The starting design is a 70-residue minibinder that rests its second and third helices against a largely helical face of Crh, an HPr-like protein from Bacillaceae.

Target sequence: MLIKRMKVQLSGGLLARHTALFVREACSFQSDIFLSKDGKCVNGKSIMKVMALAVKKGDEITLLTNGADEHVAARTLEEFLLTKHR

Starting binder: MNKLSKEEKERLLKEVEEFVKSLAEEFGIDEEIYNLLFNEFESAVEKGELDEKEFRKQAKIIKKAFEEEQ

Backbone model:
């Protein structure tokens, strides 16, 4: 189980299209993926739940990955959130 | 949430399809993202985790997110 706290650098945050792309990437991993913001923790493989978090650039979030591929999942999704433009 | 009838599920899934199609037309969502959205809604309806009231609530949140991204 890996836990990574970060400040989102993605322009536009995890709204709309970026949420869909994030969730697509998360679904490619066998690990469980969770996102947490302001004490609200959601399944990172759910477009509806992730979009409802309304993650914006500059927000502090926690990424949790747990499973056989948890290290690759955490690295990939962290890079997604720390990339300014996608 | 109460279990939906077959007819209620079909009606709700038609509304879901129309909603996701409208998002794609207005905001330019590609086929892969279209399918991810539709499949998540469809699964929730089939599992009884989404009824018409909850769908409308979620649809407003999603549409607002696309509007804010523009």
């Amino acid at each position: 189980m890996l836990i990574k706290r970060m400040k989102v650098q993605l322009s536009g945050g995890l709204l709309a299209r970026h949420t869909a792309l994030f969730v697509r990437e998360a679904c490619s991993f066998q690990s469980d993926i969770f996102l947490s913001k302001d004490g609200k923790c959601v399944n990172g493989k759910s477009i509806m739940k992730v979009m409802a978090l309304a993650v914006k650039k500059g927000d502090e979030i926690t990424l949790l990955t747990n499973g056989a591929d948890e290290h690759v999942a955490a690295r990939t999704l962290e890079e997604f959130l720390l990339t300014k433009h996608r | 949430m109460n279990k939906l009838s077959k007819e209620e599920k079909e009606r709700l899934l038609k509304e879901v399809e129309e909603f996701v199609k409208s998002l794609a037309e207005e905001f330019g969502i590609d086929e892969e993202i279209y399918n991810l959205l539709f499949n998540e809604f469809e699964s929730a309806v089939e599992k009884g985790e989404l009824d018409e009231k909850e769908f409308r609530k979620q649809a407003k949140i999603i549409k607002k997110a696309f509007e804010e991204e523009q």

Nothing here has been measured: all structures and effects on binding are a model's predictions.

In binder helix 2, E40 hydrogen-bonds to target S46 and the backbone of target I47 and M48, while L37 and F41 cover those two nonpolar side chains. Binder I33 meets target A20, and binder E32 and L36 lie against target R24, with E32 forming a salt bridge. Helix 3 spans target M48, A52, M51 and A16, and near its end E69 hydrogen-bonds to the backbone of target R17.

## Candidate 1: E69I

The predicted interface for E69I is worse than that of the starting design. The model cannot place this variant reliably. Isoleucine's side chain cannot replace glutamate's hydrogen bond to the target R17 backbone, which may explain the loss. Binder E69 stays.

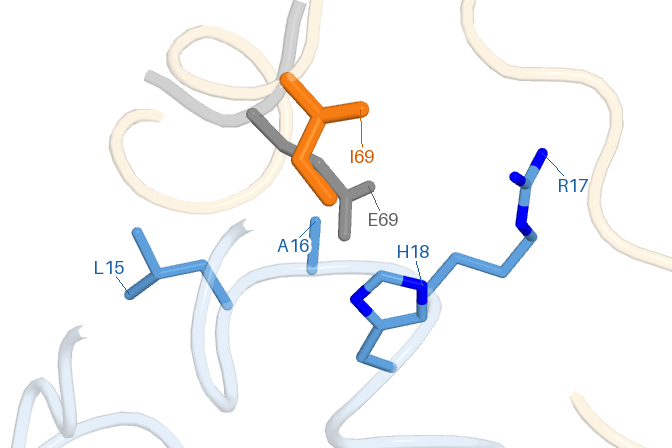
E69I beside target L15, A16 and R17, with the old side chain gray, the new one orange and target residues blue. These views use one predicted model apiece and draw its polar contacts as dashes; a bond that most other predictions lack is treated as absent in the text.

## Candidate 2: I33T

The model suggests that I33T leaves affinity higher than before. Threonine touches target A20, as isoleucine does, but new contacts appear nearby: binder D30 forms a salt bridge with target R24, the binder F27 backbone hydrogen-bonds to target R17, and binder L36 reaches target V23. The smaller side chain may let this region settle closer. I33T is carried forward.

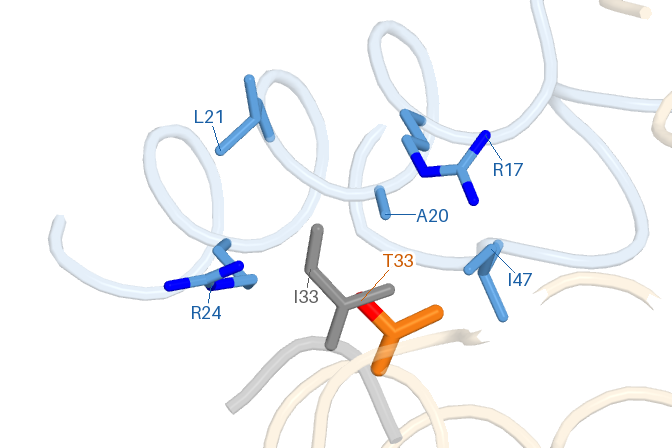
I33T with target R17, A20 and R24.

## Candidate 3: G28Y+F66I

The G28Y+F66I variant's predicted grip is far looser than before. In the best design so far, binder loop residue G28 only grazes target R17, while F66 in helix 3 covers target A16 and M51. The variant has no dependable placement. Either losing the aromatic ring or replacing a flexible glycine could be responsible, and neither change is kept.

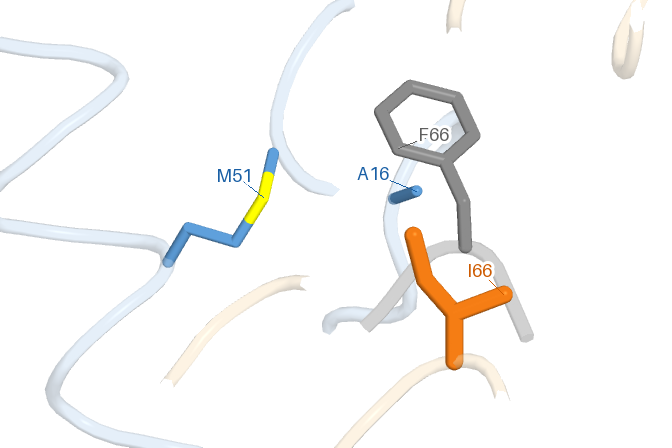
F66I laid onto the earlier design's pose, near target A16 and M51.

## Candidate 4: E40D+A44S+Q58Y

Under E40D+A44S+Q58Y, computed affinity moves upward. The shorter aspartate keeps glutamate's hydrogen bonds to target S46 and the I47 and M48 backbone. Binder S44 adds only a glancing touch on target M48. Where glutamine scarcely reaches that methionine, binder Y58 lies across target M48, K49 and A52, and binder I62 now meets M48 too. The broad ring is a plausible contributor, though its effect is not isolated. All three changes are kept.

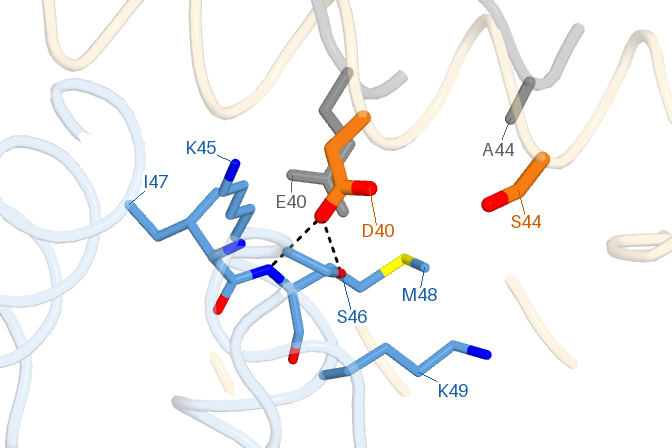
E40D and A44S beside target S46, I47 and M48.

## Candidate 5: T33W+F66I

The modelled interface for T33W+F66I is far worse than that of the best design so far. Tryptophan keeps the contact with target A20 and adds I47 and M51, while binder position 66 retains target A16 but loses M51. The large indole may crowd a site suited to threonine, but F66I also appears in candidate 3 and may itself be costly. Both are discarded.

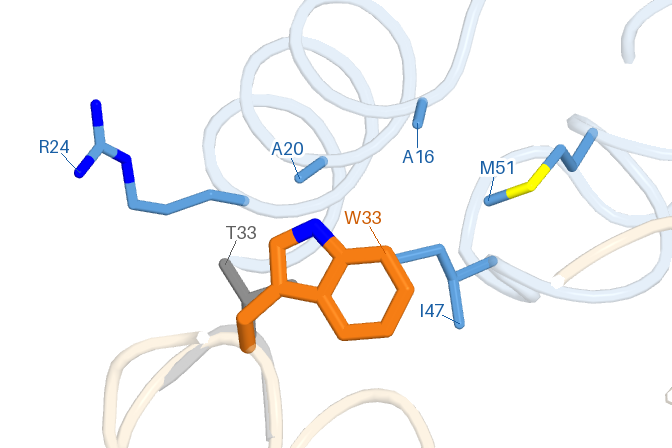
T33W among target A20, I47 and M51.

## Candidate 6: F38V

The model suggests that F38V leaves affinity about where it was. Although this position belongs to binder helix 2, neither side chain makes a lasting contact with the target, which fits the neutral result. F38 stays.

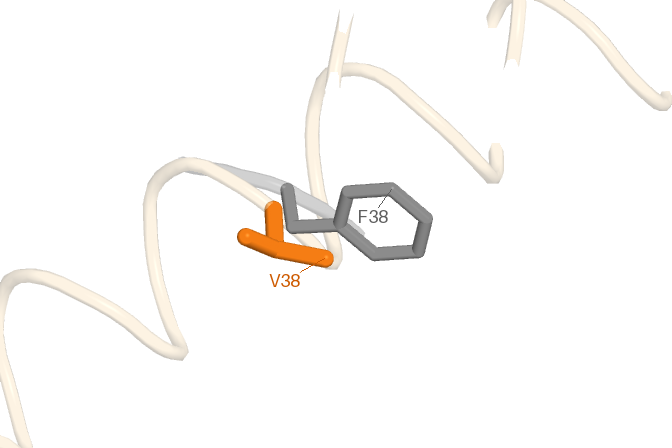
F38V, with no target residue close enough to draw.

## Candidate 7: I62V+A65N

The I62V+A65N variant's grip is predicted to be tighter than before. Both helix 3 positions keep their partners: target M48 and M51 for valine, and target A16 and M51 for asparagine. Binder I61 additionally reaches target M51. Shrinking one side chain and enlarging another may improve the fit around this methionine. The pair is carried forward.

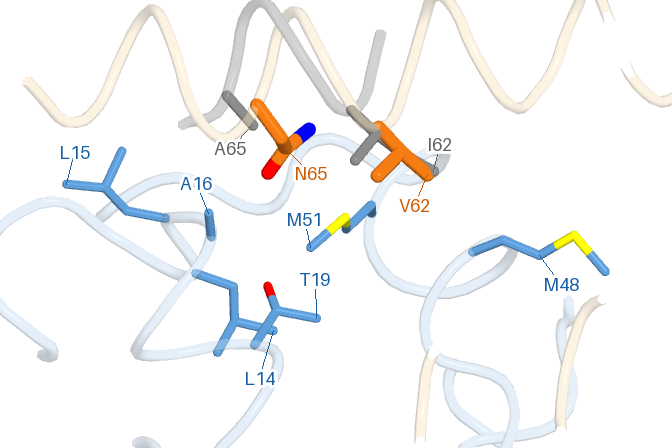
I62V+A65N with target A16, M48 and M51.

## Candidate 8: D40T+F41M

Under D40T+F41M, expected affinity drops sharply. Threonine touches target I47 but makes none of aspartate's hydrogen bonds, while methionine keeps phenylalanine's contact with target M48 and adds I47. The binder shifts, bringing its T33 against target A16 and R17 and its L36 against target L21, and its D30 and E32 lose their salt bridges to target R24. This suggests that the carboxylate helps position helix 2, although F41M may share the blame. Neither is kept.

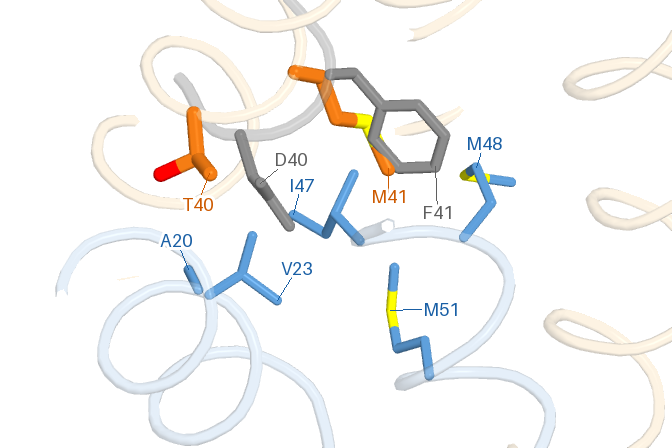
D40T+F41M near target I47 and M48, with the old binder laid onto the new pose.

## Candidate 9: L36I+I61T+F66Q

The computed interface for L36I+I61T+F66Q is much poorer than that of the best design so far. Beforehand, binder L36 rests on target V23, R24 and I47, binder I61 on target M51 and A52, and binder F66 on target A16 and M51. Afterward, the model finds no trustworthy arrangement. Two nonpolar partners of target M51 become polar and the leucine changes shape, so several causes are possible. All three are dropped.

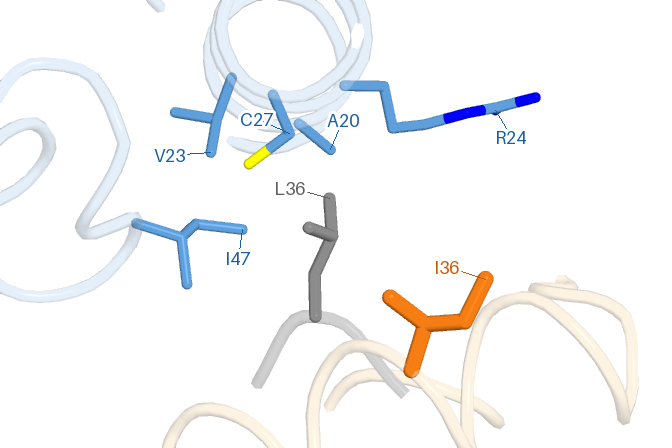
L36I laid onto the earlier design's pose, beside target V23, R24 and I47.

## Candidate 10: S44L+V62I+E69D

The model suggests that S44L+V62I+E69D leaves affinity lower than before. Leucine meets target M48 more fully than serine, and isoleucine keeps valine's partners. Aspartate retains the bond to the target R17 backbone while its packing moves from target A16 and R17 to L15 and A16. Binder Y58 and N65 gain hydrogen bonds, but binder D40 stops packing against target I47 and binder I61 loses target M51. These mixed contacts do not clearly explain the decline, and the set is not adopted.

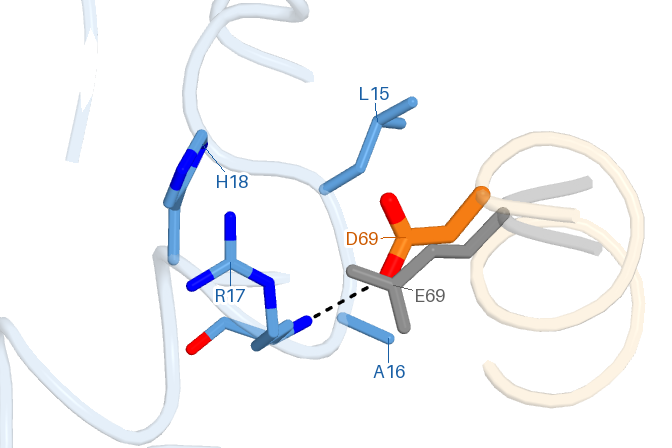
E69D with target L15, A16 and R17.

## Candidate 11: F41L+I61Y

The F41L+I61Y variant's modelled grip is looser than before. Leucine still touches target M48, but tyrosine keeps only target A52, giving up M51. Binder N65 gains contact with target L15 and a hydrogen bond to the target M51 backbone. Poorer nonpolar coverage of the two methionines may outweigh those gains. Binder F41 and I61 stay.

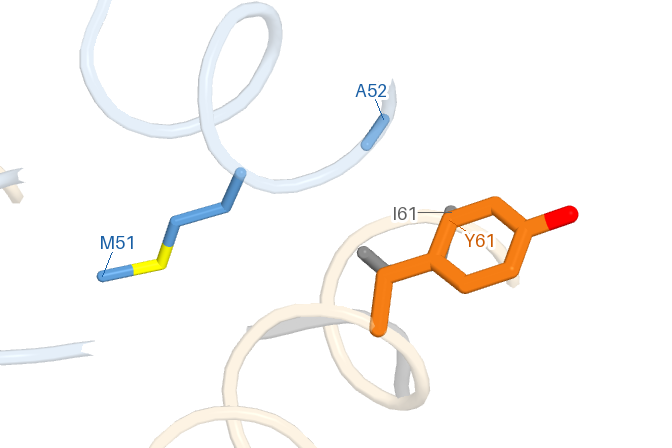
I61Y beside target M51 and A52.

## Candidate 12: M1S+E69D

Under M1S+E69D, predicted affinity rises. Binder position 1 has no persistent target contact in either form. Aspartate again keeps the bond to the target R17 backbone and lies against target L15 and A16, and binder E68 now also reaches L15. The shorter acid may draw the helix end closer, in which case its companions would account for the loss in candidate 10. An indirect effect of M1S cannot be excluded, and both changes are carried forward.

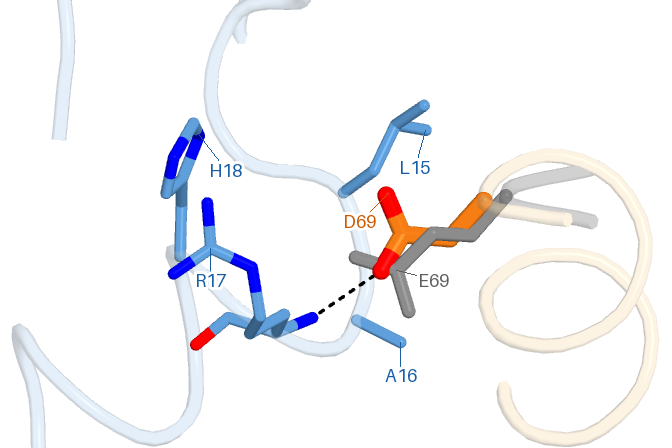
E69D alongside target L15, A16, R17 and H18.

## Candidate 13: T33Y+N65T

The predicted interface for T33Y+N65T is worse than that of the best design so far. Tyrosine reaches beyond target A20 to I47 and A16, bonding to the latter's backbone, and threonine adds target L15. Binder E68 trades target L15 for a salt bridge with target K56. Meanwhile, binder D30 loses its bridge to target R24 and binder F66 leaves target M51. Bulk at binder position 33 may again displace useful contacts. Neither change is kept.

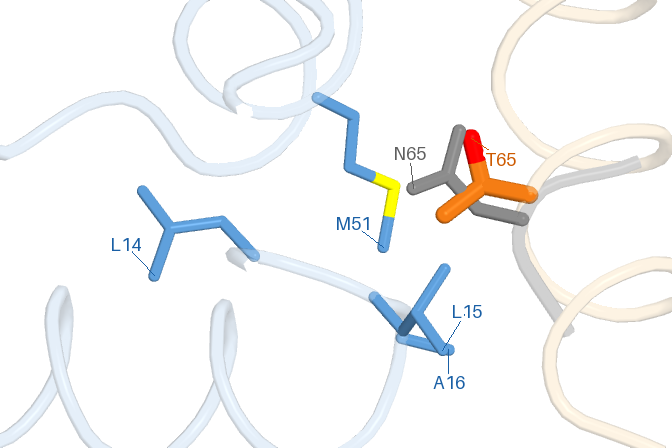
N65T near target L15, A16 and M51.

## Candidate 14: E32Y+D40M+S44M

The model suggests that E32Y+D40M+S44M leaves affinity far lower than before. No reliable bound arrangement emerges. Binder S44 only brushes the target, but binder E32 pairs with target R24, and binder D40 bonds to target S46 and the adjoining backbone. Removing both acids probably deprives helix 2 of important polar anchors. The set is discarded.

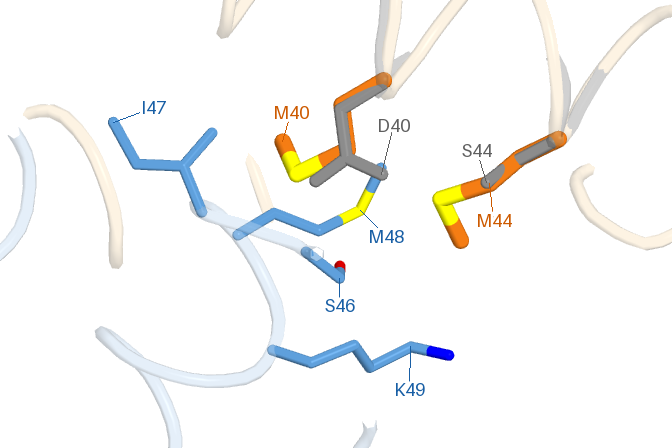
D40M and S44M laid onto the earlier design's pose, near target S46, I47 and M48.

## Candidate 15: L36K+N65H

The L36K+N65H variant's computed grip is much looser than before. Lysine keeps leucine's contacts with target V23 and I47, leaves R24, and bonds to the target K45 backbone. Histidine adds target L15 and a bond to the target M51 backbone. However, binder D40 loses its bonds to target S46 and the M48 backbone, along with its packing against I47. The new bonds seem a poor exchange for that network, and both changes are dropped.

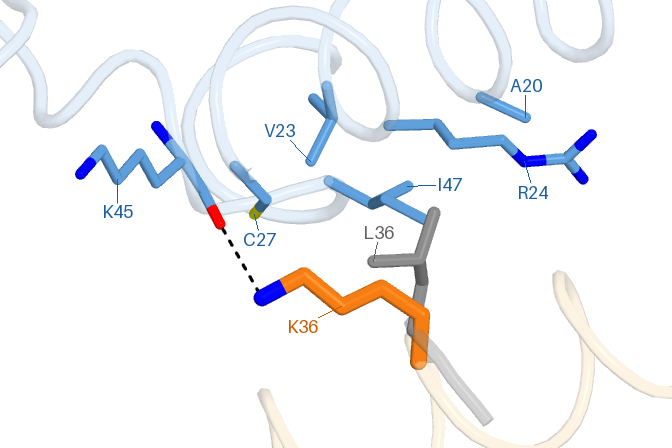
L36K among target V23, R24, K45 and I47.

## Candidate 16: L13M

Under L13M, predicted affinity hardly moves. This position lies in binder helix 1, where neither leucine nor methionine consistently touches the target. L13 stays.

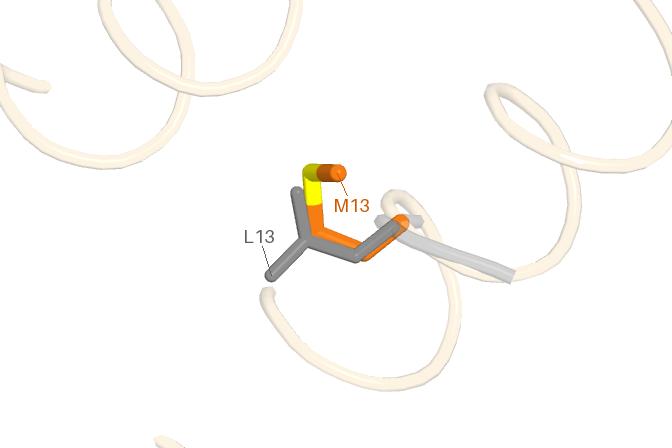
L13M, with no target residue near enough to show.

## The resulting design

The best design overall is candidate 12, which carries M1S+I33T+E40D+A44S+Q58Y+I62V+A65N+E69D. Its interface is modelled with confidence and is predicted to be far better than the starting one.

Final binder: SNKLSKEEKERLLKEVEEFVKSLAEEFGIDEETYNLLFNDFESSVEKGELDEKEFRKYAKIVKKNFEEDQ

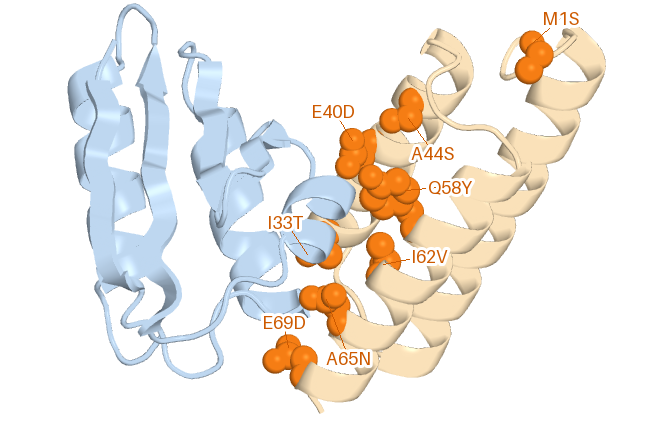
The final complex, with the target pale blue, the binder pale orange and side chains that differ from the start as orange spheres.

The predictions favor a nonpolar center held in place by acidic side chains. Binder D40 bonds to target S46 and the I47 and M48 backbone, binder D69 bonds to the target R17 backbone, and binder D30 and E32 pair with target R24. Either acid makes the bonds at binder positions 40 and 69, with aspartate at both in the best design.

Between these anchors, the model favors binder L36, L37 and F41 over target V23, I47 and M48, and a broad ring at binder position 58. Binder I61, V62, N65 and aromatic F66 surround target M51, while a small threonine at binder position 33 faces target A20.

The predictions argue against removing the acids at binder positions 40 and 69, or introducing a large ring at 33 or 61, lysine at 36, or a nonaromatic residue at 66. Most of these cautions come from combined changes, so individual blame remains uncertain. Repeatedly, added contacts fail to improve predicted binding when established ones are lost.